# Editing a minibinder against a Celeribacter DUF5333 protein

Our target is a DUF5333 domain-containing protein from Celeribacter.

Target sequence: MTQLKHLTLALALTVGAAAAAELPPLREVKEIDQNMLWAGLAVEVADECPTLEVKKIKGLSFLWGLKNKASSMGYSDDEIRAYVESDSEEARIRRLGEDYVRHAGFDPKTPQGLCAFGESEIAKGTLIGSFLRSTK

Starting binder: MSFRERFIIVFDIADEVKKIAEERGDEEDEEEEEALFKELLLPFLEQNGDDDDDDDAEELRFLLQ

Computed backbone of the complex, before any changes:
């Protein structure tokens, strides 16, 4: 004797959850974050060292290029503003800048150390040095 | 001028560039937008006084004559 059984197919499909996070946070985008570090460090050197200043047009043009690069990757203006204006990102990048200055052989905690660092970067022709000019 | 203040200037100019490019039909023309950005920097230089020996600033003044 064959009994017909009820076939209850419980279809629990959890499909298509893979498309939730399309862009990483900007702090994880090396091409943006590393250039933020270089530009931010150049500005910090000029702010703390009275004999160095940032080349104004070059600095602004570089930041505009960086904003456009982030936009071309799909980041909104609001996302870029949030990254630039974030106190925690600023603190993180400042610490990375201090480590860089220290590894270059200078004291990042004194104006004299930052002046010496800035002059060294100018003499070596680095990107950071390219933003800086000695005041007359 | 802080790093944050420099980016605020960049955003303000970028908004104006987008506005002008849209009015001219030059949207998403990177070369035209870059030229507009450089053109709009000139008033900023004049507001900040004696930054006239910046090589980029001298080039910009020449191009705008």
């Amino acid at each position: 004797m064959t009994q017909l059984k009820h076939l209850t197919l419980a279809l629990a499909l959890t499909v298509g959850a893979a498309a939730a996070a399309e862009l990483p946070p900007l702090r994880e985008v090396k091409e943006i974050d590393q250039n933020m570090l270089w530009a931010g460090l150049a500005v910090e050197v000029a702010d703390e060292c009275p004999t160095l200043e940032v080349k104004k047009i070059k600095g602004l043009s570089f930041l505009w290029g960086l904003k456009n690069k982030a936009s071309s990757m799909g980041y909104s203006d609001d996302e870029i503003r949030a990254y630039v204006e974030s106190d925690s990102e600023e603190a993180r990048i400042r610490r990375l800048g201090e480590d860089y200055v220290r590894h270059a052989g200078f004291d990042p905690k004194t104006p004299q150390g930052l002046c010496a660092f800035g002059e060294s970067e100018i003499a070596k022709g680095t990107l950071i040095g390219s933003f800086l000019r000695s005041t007359k | 001028m802080s790093f944050r203040e420099r980016f605020i200037i960049v955003f303000d100019i970028a908004d104006e560039v987008k506005k002008i490019a849209e009015e001219r039909g030059d949207e998403e023309d990177e070369e035209e937008e870059e030229a507009l950005f450089k053109e709009l920097l000139l008033p900023f230089l004049e507001q900040n006084g004696d930054d006239d020996d910046d090589d980029d600033a001298e080039e910009l003044r020449f191009l705008l004559q």

Nobody has measured binding here, and every structure and outcome we discuss is a computed prediction.

## Leu41Phe/Leu45Phe

We begin with Leu41Phe/Leu45Phe, which is predicted to bind far more weakly than the starting design, our first template. Both leucines sit on binder helix 2 against target Ile57, and Leu41 also meets target Leu60. The mutant cannot be placed reliably on the target. Perhaps the rings are too bulky, though we cannot blame either individually.

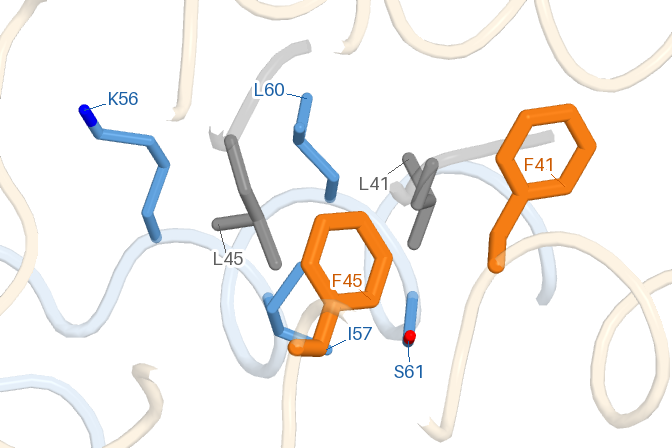
Leu41Phe/Leu45Phe laid onto the earlier pose near target Ile57 and Leu60, with old side chains gray, new ones orange and target residues blue. The close-ups each come from a single predicted structure, whose polar contacts are dashed; the description keeps to bonds found in a majority of the models.

## Glu34Asp

Glu34Asp is computed to be favorable and becomes the template. On helix 2, the glutamate only grazes target Trp64, whereas aspartate hydrogen-bonds to it. The shorter side chain probably positions its carboxylate better for the indole NH. Binder Leu45 also picks up target Leu60.

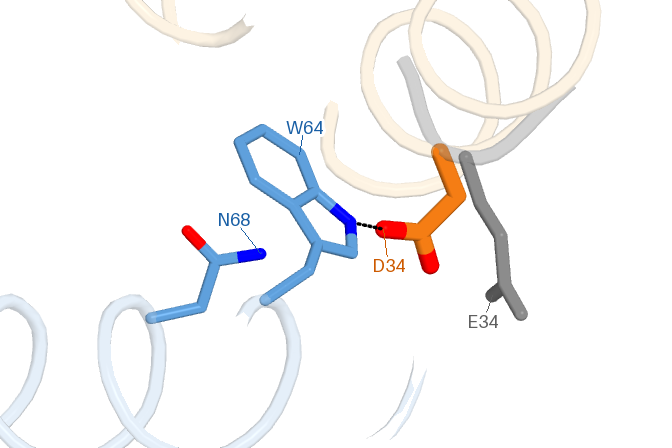
Glu34Asp with target Trp64 and Asn68.

## Asp51Glu

Asp51Glu leaves predicted binding essentially unchanged, so we keep the template. Neither acid holds a lasting target contact from this loop position, although binder Leu45 slips off target Leu60.

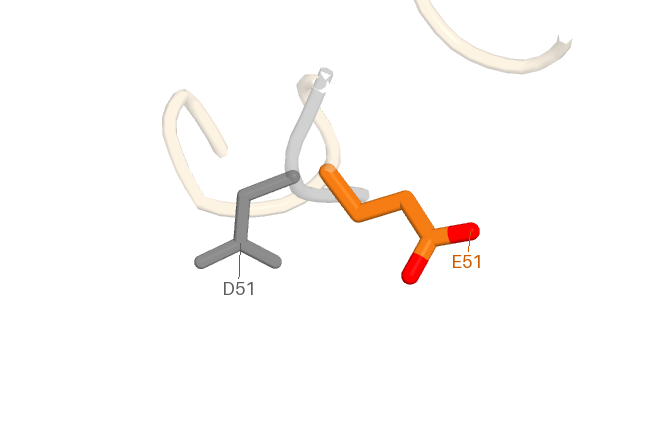
Asp51Glu, with no target residue near enough to draw.

## Phe11Pro

Phe11Pro is computed to be strongly unfavorable, and we discard it. From helix 1, Phe11 lies against target Lys67, Asp77, Ile80 and Arg81, while the mutant has no dependable pose. Proline removes the ring and a backbone NH, so it likely disrupts the helix as well as the packing.

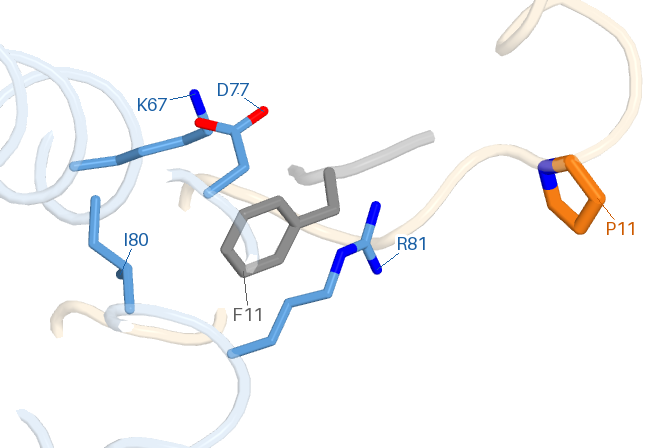
Phe11Pro laid onto the earlier pose, with target Lys67, Asp77, Ile80 and Arg81.

## Asp52Phe

With Asp52Phe, the binder is predicted to bind more tightly, and we have a new template. The loop aspartate has no stable partner, and the ring only brushes target Lys56 and Ile57. Elsewhere, binder Phe37 gains target Ser61, while binder Leu45 and Asp56 leave target Ile57. Removing a charge from this very acidic loop may help, but the contacts offer no clear explanation.

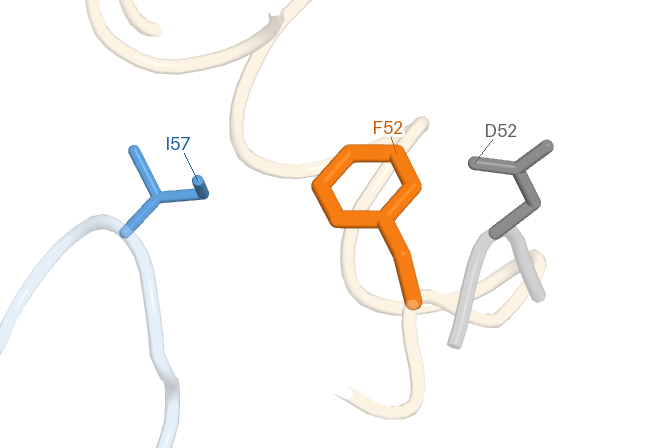
Asp52Phe near target Ile57, with the old binder laid onto the new pose.

## Glu59Lys

The charge reversal Glu59Lys is predicted to bind more weakly, and the template stands. Glu59, on helix 3, rests against target Lys55 and Ile57, hydrogen-bonds to the backbone of target Lys56 and Ile57, and forms a salt bridge with target Arg133. Lysine keeps none of this, presumably because it cannot accept those hydrogen bonds and faces a positive patch.

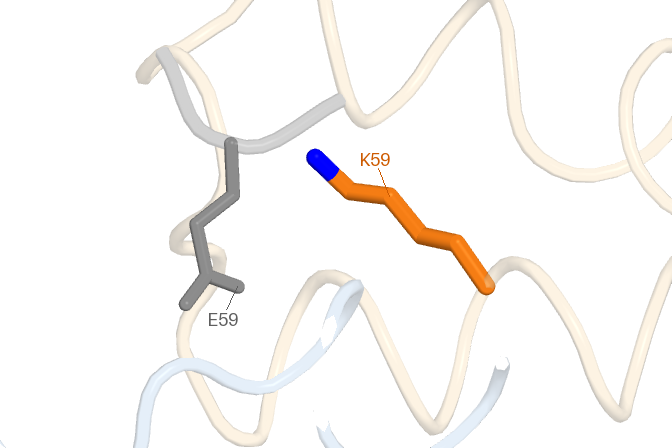
Glu59Lys, with the old binder laid onto the new pose and no target residue within drawing range.

## Arg6Met/Asp51Glu

Arg6Met/Asp51Glu is computed to be favorable, and both edits go forward. On helix 1, arginine touches target Val54, whereas methionine settles against target Lys56, Gly59 and Leu60. A flexible, nonpolar chain plausibly suits that surface better.

In the loop, Asp51 has by now a backbone hydrogen bond to target Lys56, which Glu51 only skims, while binder Phe52 comes to rest on target Lys56 and Leu60. Asp51Glu was neutral on an earlier template, so we may suspect the methionine, but we never see it alone.

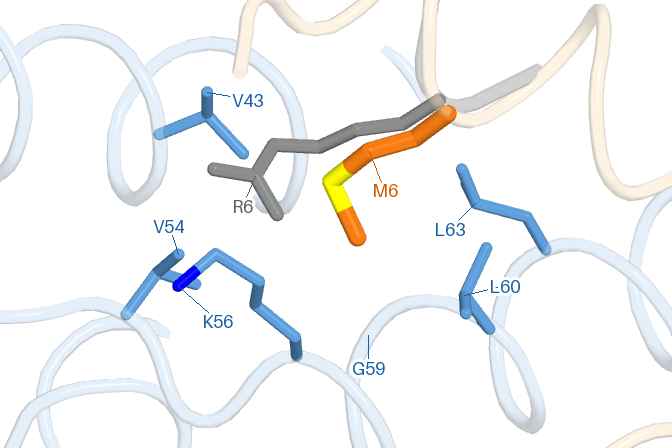
Arg6Met among target Val43, Val54, Lys56, Gly59, Leu60 and Leu63.

## Met6Gln/Phe11His/Asp34Asn/Glu59Asp

For Met6Gln/Phe11His/Asp34Asn/Glu59Asp, the prediction is much weaker binding, so none of these edits stays. Gln6 makes only glancing contacts where methionine was well seated, and His11 loses target Asp77. Asn34 retains the hydrogen bond to target Trp64. Asp59 reaches target Arg133 but gives up target Lys55 and a hydrogen bond to the backbone of target Lys58. Polar groups at the packing positions 6 and 11 may be costly, though the effects cannot be separated.

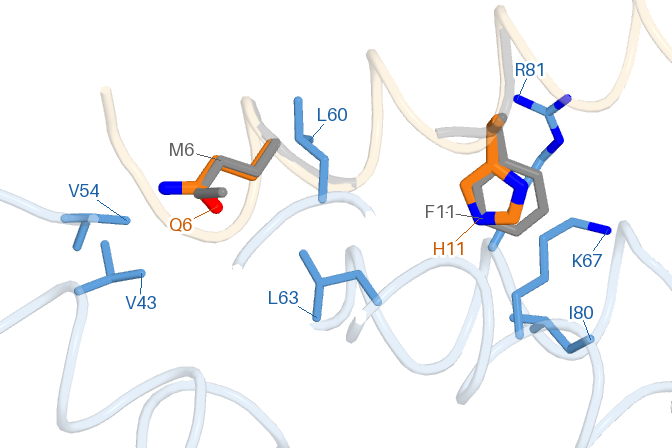
Met6Gln and Phe11His with target Val43, Leu60, Leu63, Lys67, Ile80 and Arg81.

## Leu63Ser

Leu63Ser is computed to be unfavorable and is dropped. This helix 3 leucine only just reaches target Ile57 and Ser61, and serine has no persistent contact. Elsewhere, binder Met6 and Phe52 lose target Lys56, and binder Val17 loses target Trp64, although other contacts form. The leucine may therefore help hold the binder's own helices in position.

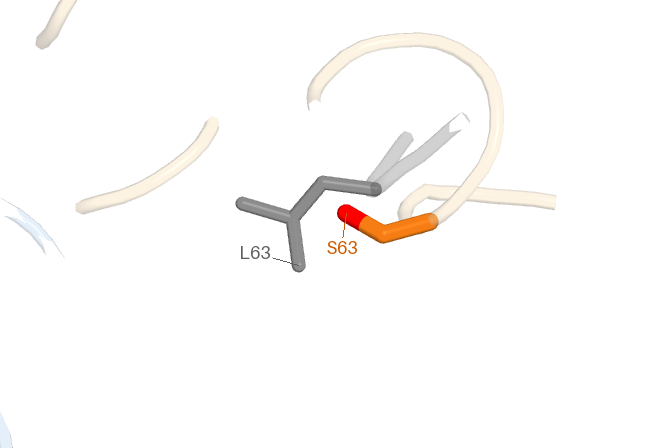
Leu63Ser, with the old binder laid onto the new pose and no target residue close enough to show.

## Arg4Gln/Val10Ile/Asp15Phe/Asp34His

Next comes Arg4Gln/Val10Ile/Asp15Phe/Asp34His, which is predicted to bind more weakly and leaves the template in place. On helix 1, Arg4 forms salt bridges with target Asp87 and Glu90 and hydrogen-bonds to the backbone of target Glu85. Glutamine offers only a hydrogen bond to the backbone of target Val84.

Phe15 escapes the aspartate's like-charge neighbor, target Asp77, but forfeits its salt bridge to target Arg81. Ile10 adds target Lys67 to valine's contacts, and His34 still bonds to target Trp64. The lost charge pairs are a plausible cause, though no edit is isolated.

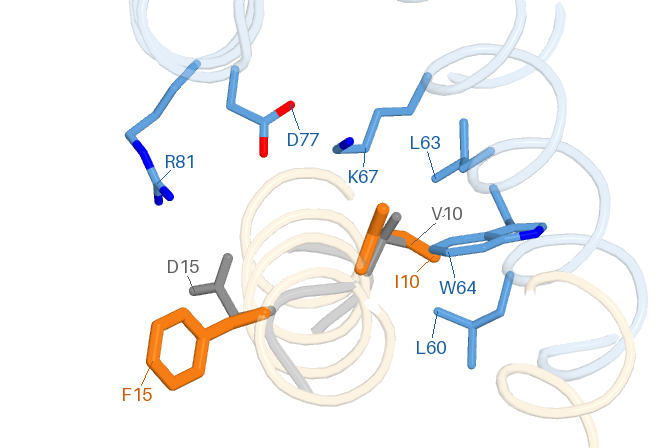
Val10Ile and Asp15Phe with target Leu60, Leu63, Trp64, Lys67, Asp77 and Arg81.

## Phe3His/Phe11Tyr/Ala14Phe/Leu63Phe

Phe3His/Phe11Tyr/Ala14Phe/Leu63Phe is computed to be very unfavorable, and we set it aside. Phe3, near the start of helix 1, covers target Met36, Ala39, Gly40, Val43 and Leu63, of which histidine keeps only Met36 and Gly40. Tyr11 loses target Asp77, which Phe14 now reaches, and binder Phe63 leans more fully on target Ile57 and Ser61. Poorer cover of Phe3's hydrophobic patch could explain the result, but so could crowding by the larger residues.

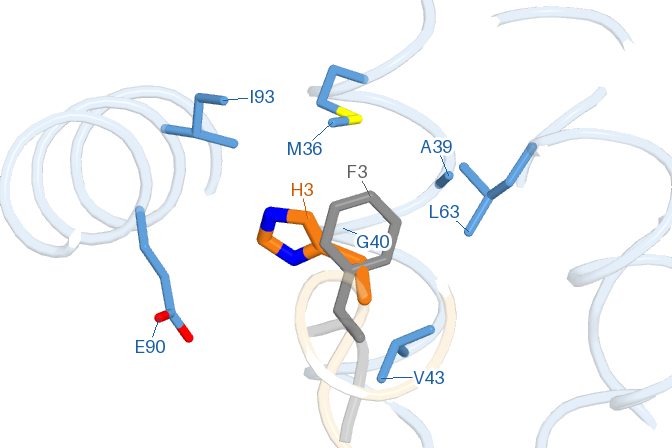
Phe3His with target Met36, Ala39, Gly40, Val43 and Leu63.

## Phe62Glu

Predicted binding hardly moves with Phe62Glu, and the template stays. Neither side chain engages the target steadily from this spot on helix 3, which probably explains why such different chemistry is tolerated.

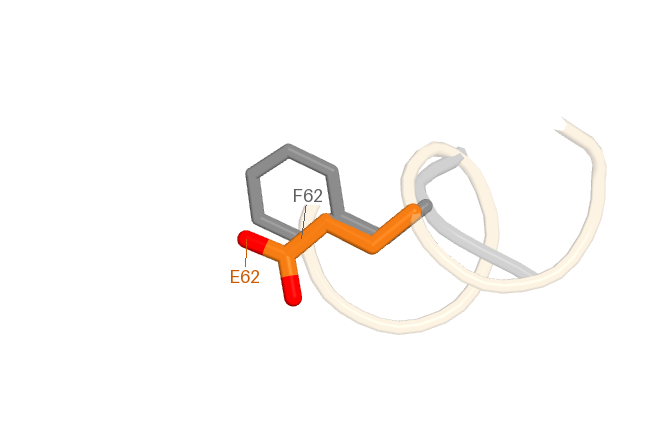
Phe62Glu, with no target residue near enough to appear.

## Lys18Arg

Lys18Arg is computed to be neutral, so we retain lysine. On helix 1, Lys18 forms a salt bridge with target Asp77, while arginine finds no regular partner. That bridge seems to contribute little.

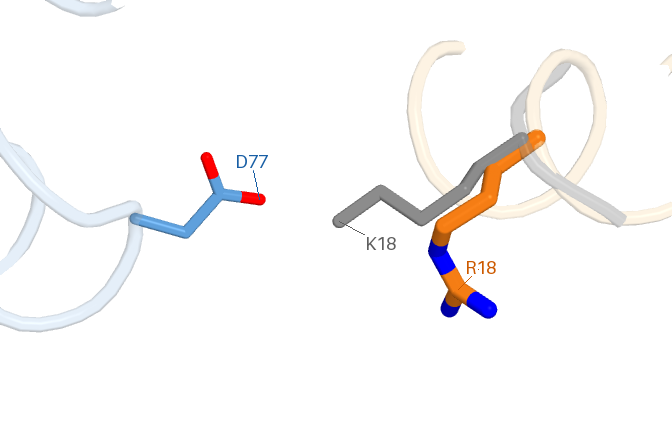
Lys18Arg with target Asp77.

## Ile9Val

Ile9Val is predicted to bind about as tightly as the template and is not adopted. Both side chains touch target Leu60 from helix 1, so isoleucine's extra carbon appears dispensable.

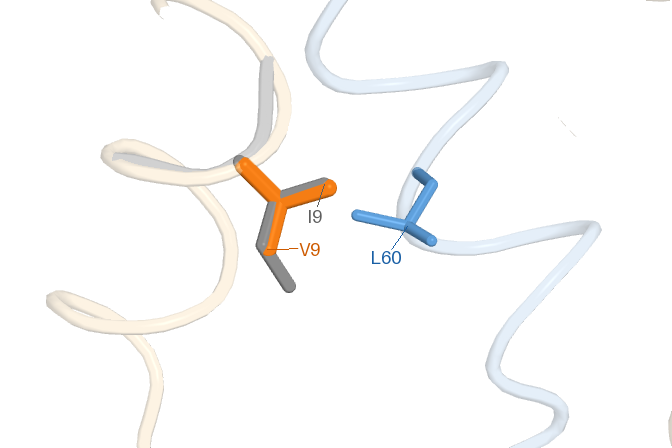
Ile9Val with target Leu60.

## Ile9Val/Phe11Leu/Gly49Ala/Asp53Asn

Ile9Val/Phe11Leu/Gly49Ala/Asp53Asn is predicted to bind more tightly, and this mutant becomes the template. Val9, neutral by itself, stays on target Leu60. Leu11 keeps target Lys67 and Arg81 and exchanges target Asp77 and Ile80 for Val84. Along the same helix, binder Phe7 gains target Leu66, and binder Ile8 gains target Glu85.

In the loop, position 49 remains without a steady partner. Binder Asp53 sits near the like charge of target Glu53, and asparagine turns that into a hydrogen bond. Relieved repulsion and a better-seated helix are both plausible contributors, but we cannot divide the credit.

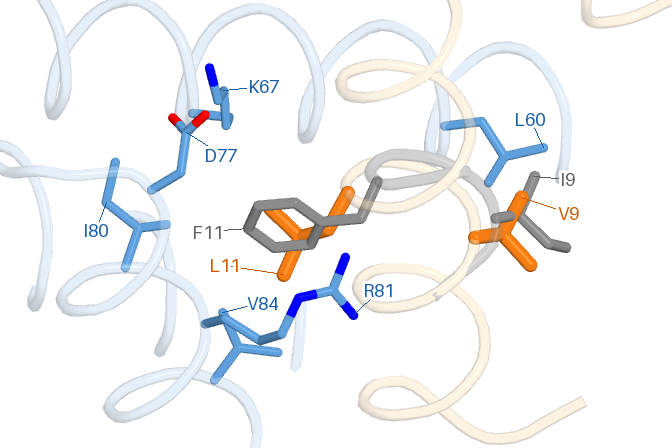
Ile9Val and Phe11Leu with target Leu60, Lys67, Asp77, Ile80, Arg81 and Val84.

## Asp12Asn

Asp12Asn makes no appreciable difference to predicted binding, and we keep aspartate. Its salt bridge from helix 1 to target Arg81 becomes a hydrogen bond, which apparently serves about as well.

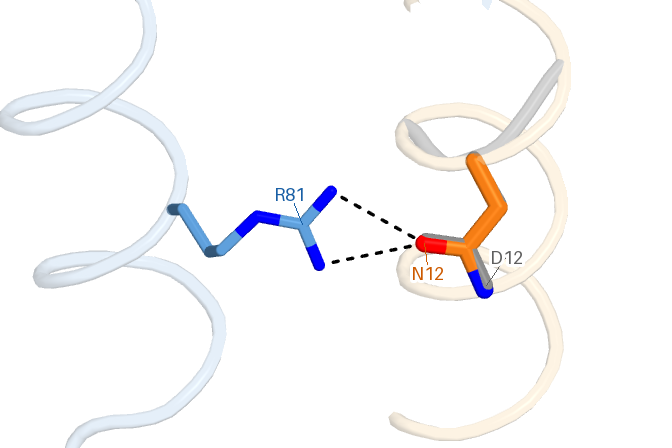
Asp12Asn with target Arg81.

## What this target wants

Our best design carries Arg6Met/Ile9Val/Phe11Leu/Glu34Asp/Gly49Ala/Asp51Glu/Asp52Phe/Asp53Asn. It has a confidently modelled interface and is predicted to bind far more tightly than the starting binder.

Final binder: MSFREMFIVVLDIADEVKKIAEERGDEEDEEEEDALFKELLLPFLEQNADEFNDDDAEELRFLLQ

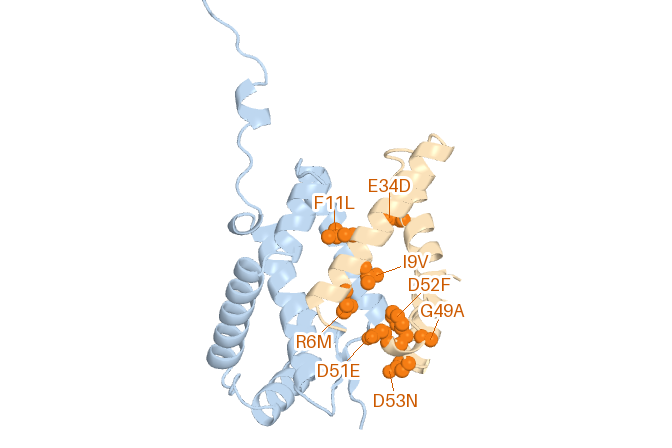
The final complex, with the target pale blue, the binder pale orange and side chains that differ from the start as orange spheres.

The predictions favor a nonpolar face on binder helix 1. Phe3, Met6, Phe7, Val10 and Leu11 cover a target surface that includes Met36, Val43, Leu60, Leu63, Trp64 and Val84. Beside them, binder Phe37, Leu41 and Phe52 also rest on target Leu60.

Around that core, the models favor matched polar partners: binder Arg4 for target Asp87 and Glu90, a short acid at binder position 34 for target Trp64, and binder Glu59 for target Arg133 and the backbone near target Ile57. Neutral Asn53 appears to suit target Glu53, though that evidence, like Arg4's, comes from combined edits.

The predictions argue against proline at binder position 11, lysine at 59, serine at 63, and phenylalanine at 41 and 45 together. More tentatively, they discourage polar side chains at 3, 6 and 11. Binder positions 9, 12, 18 and 62 tolerate the substitutions we have seen, with little predicted effect.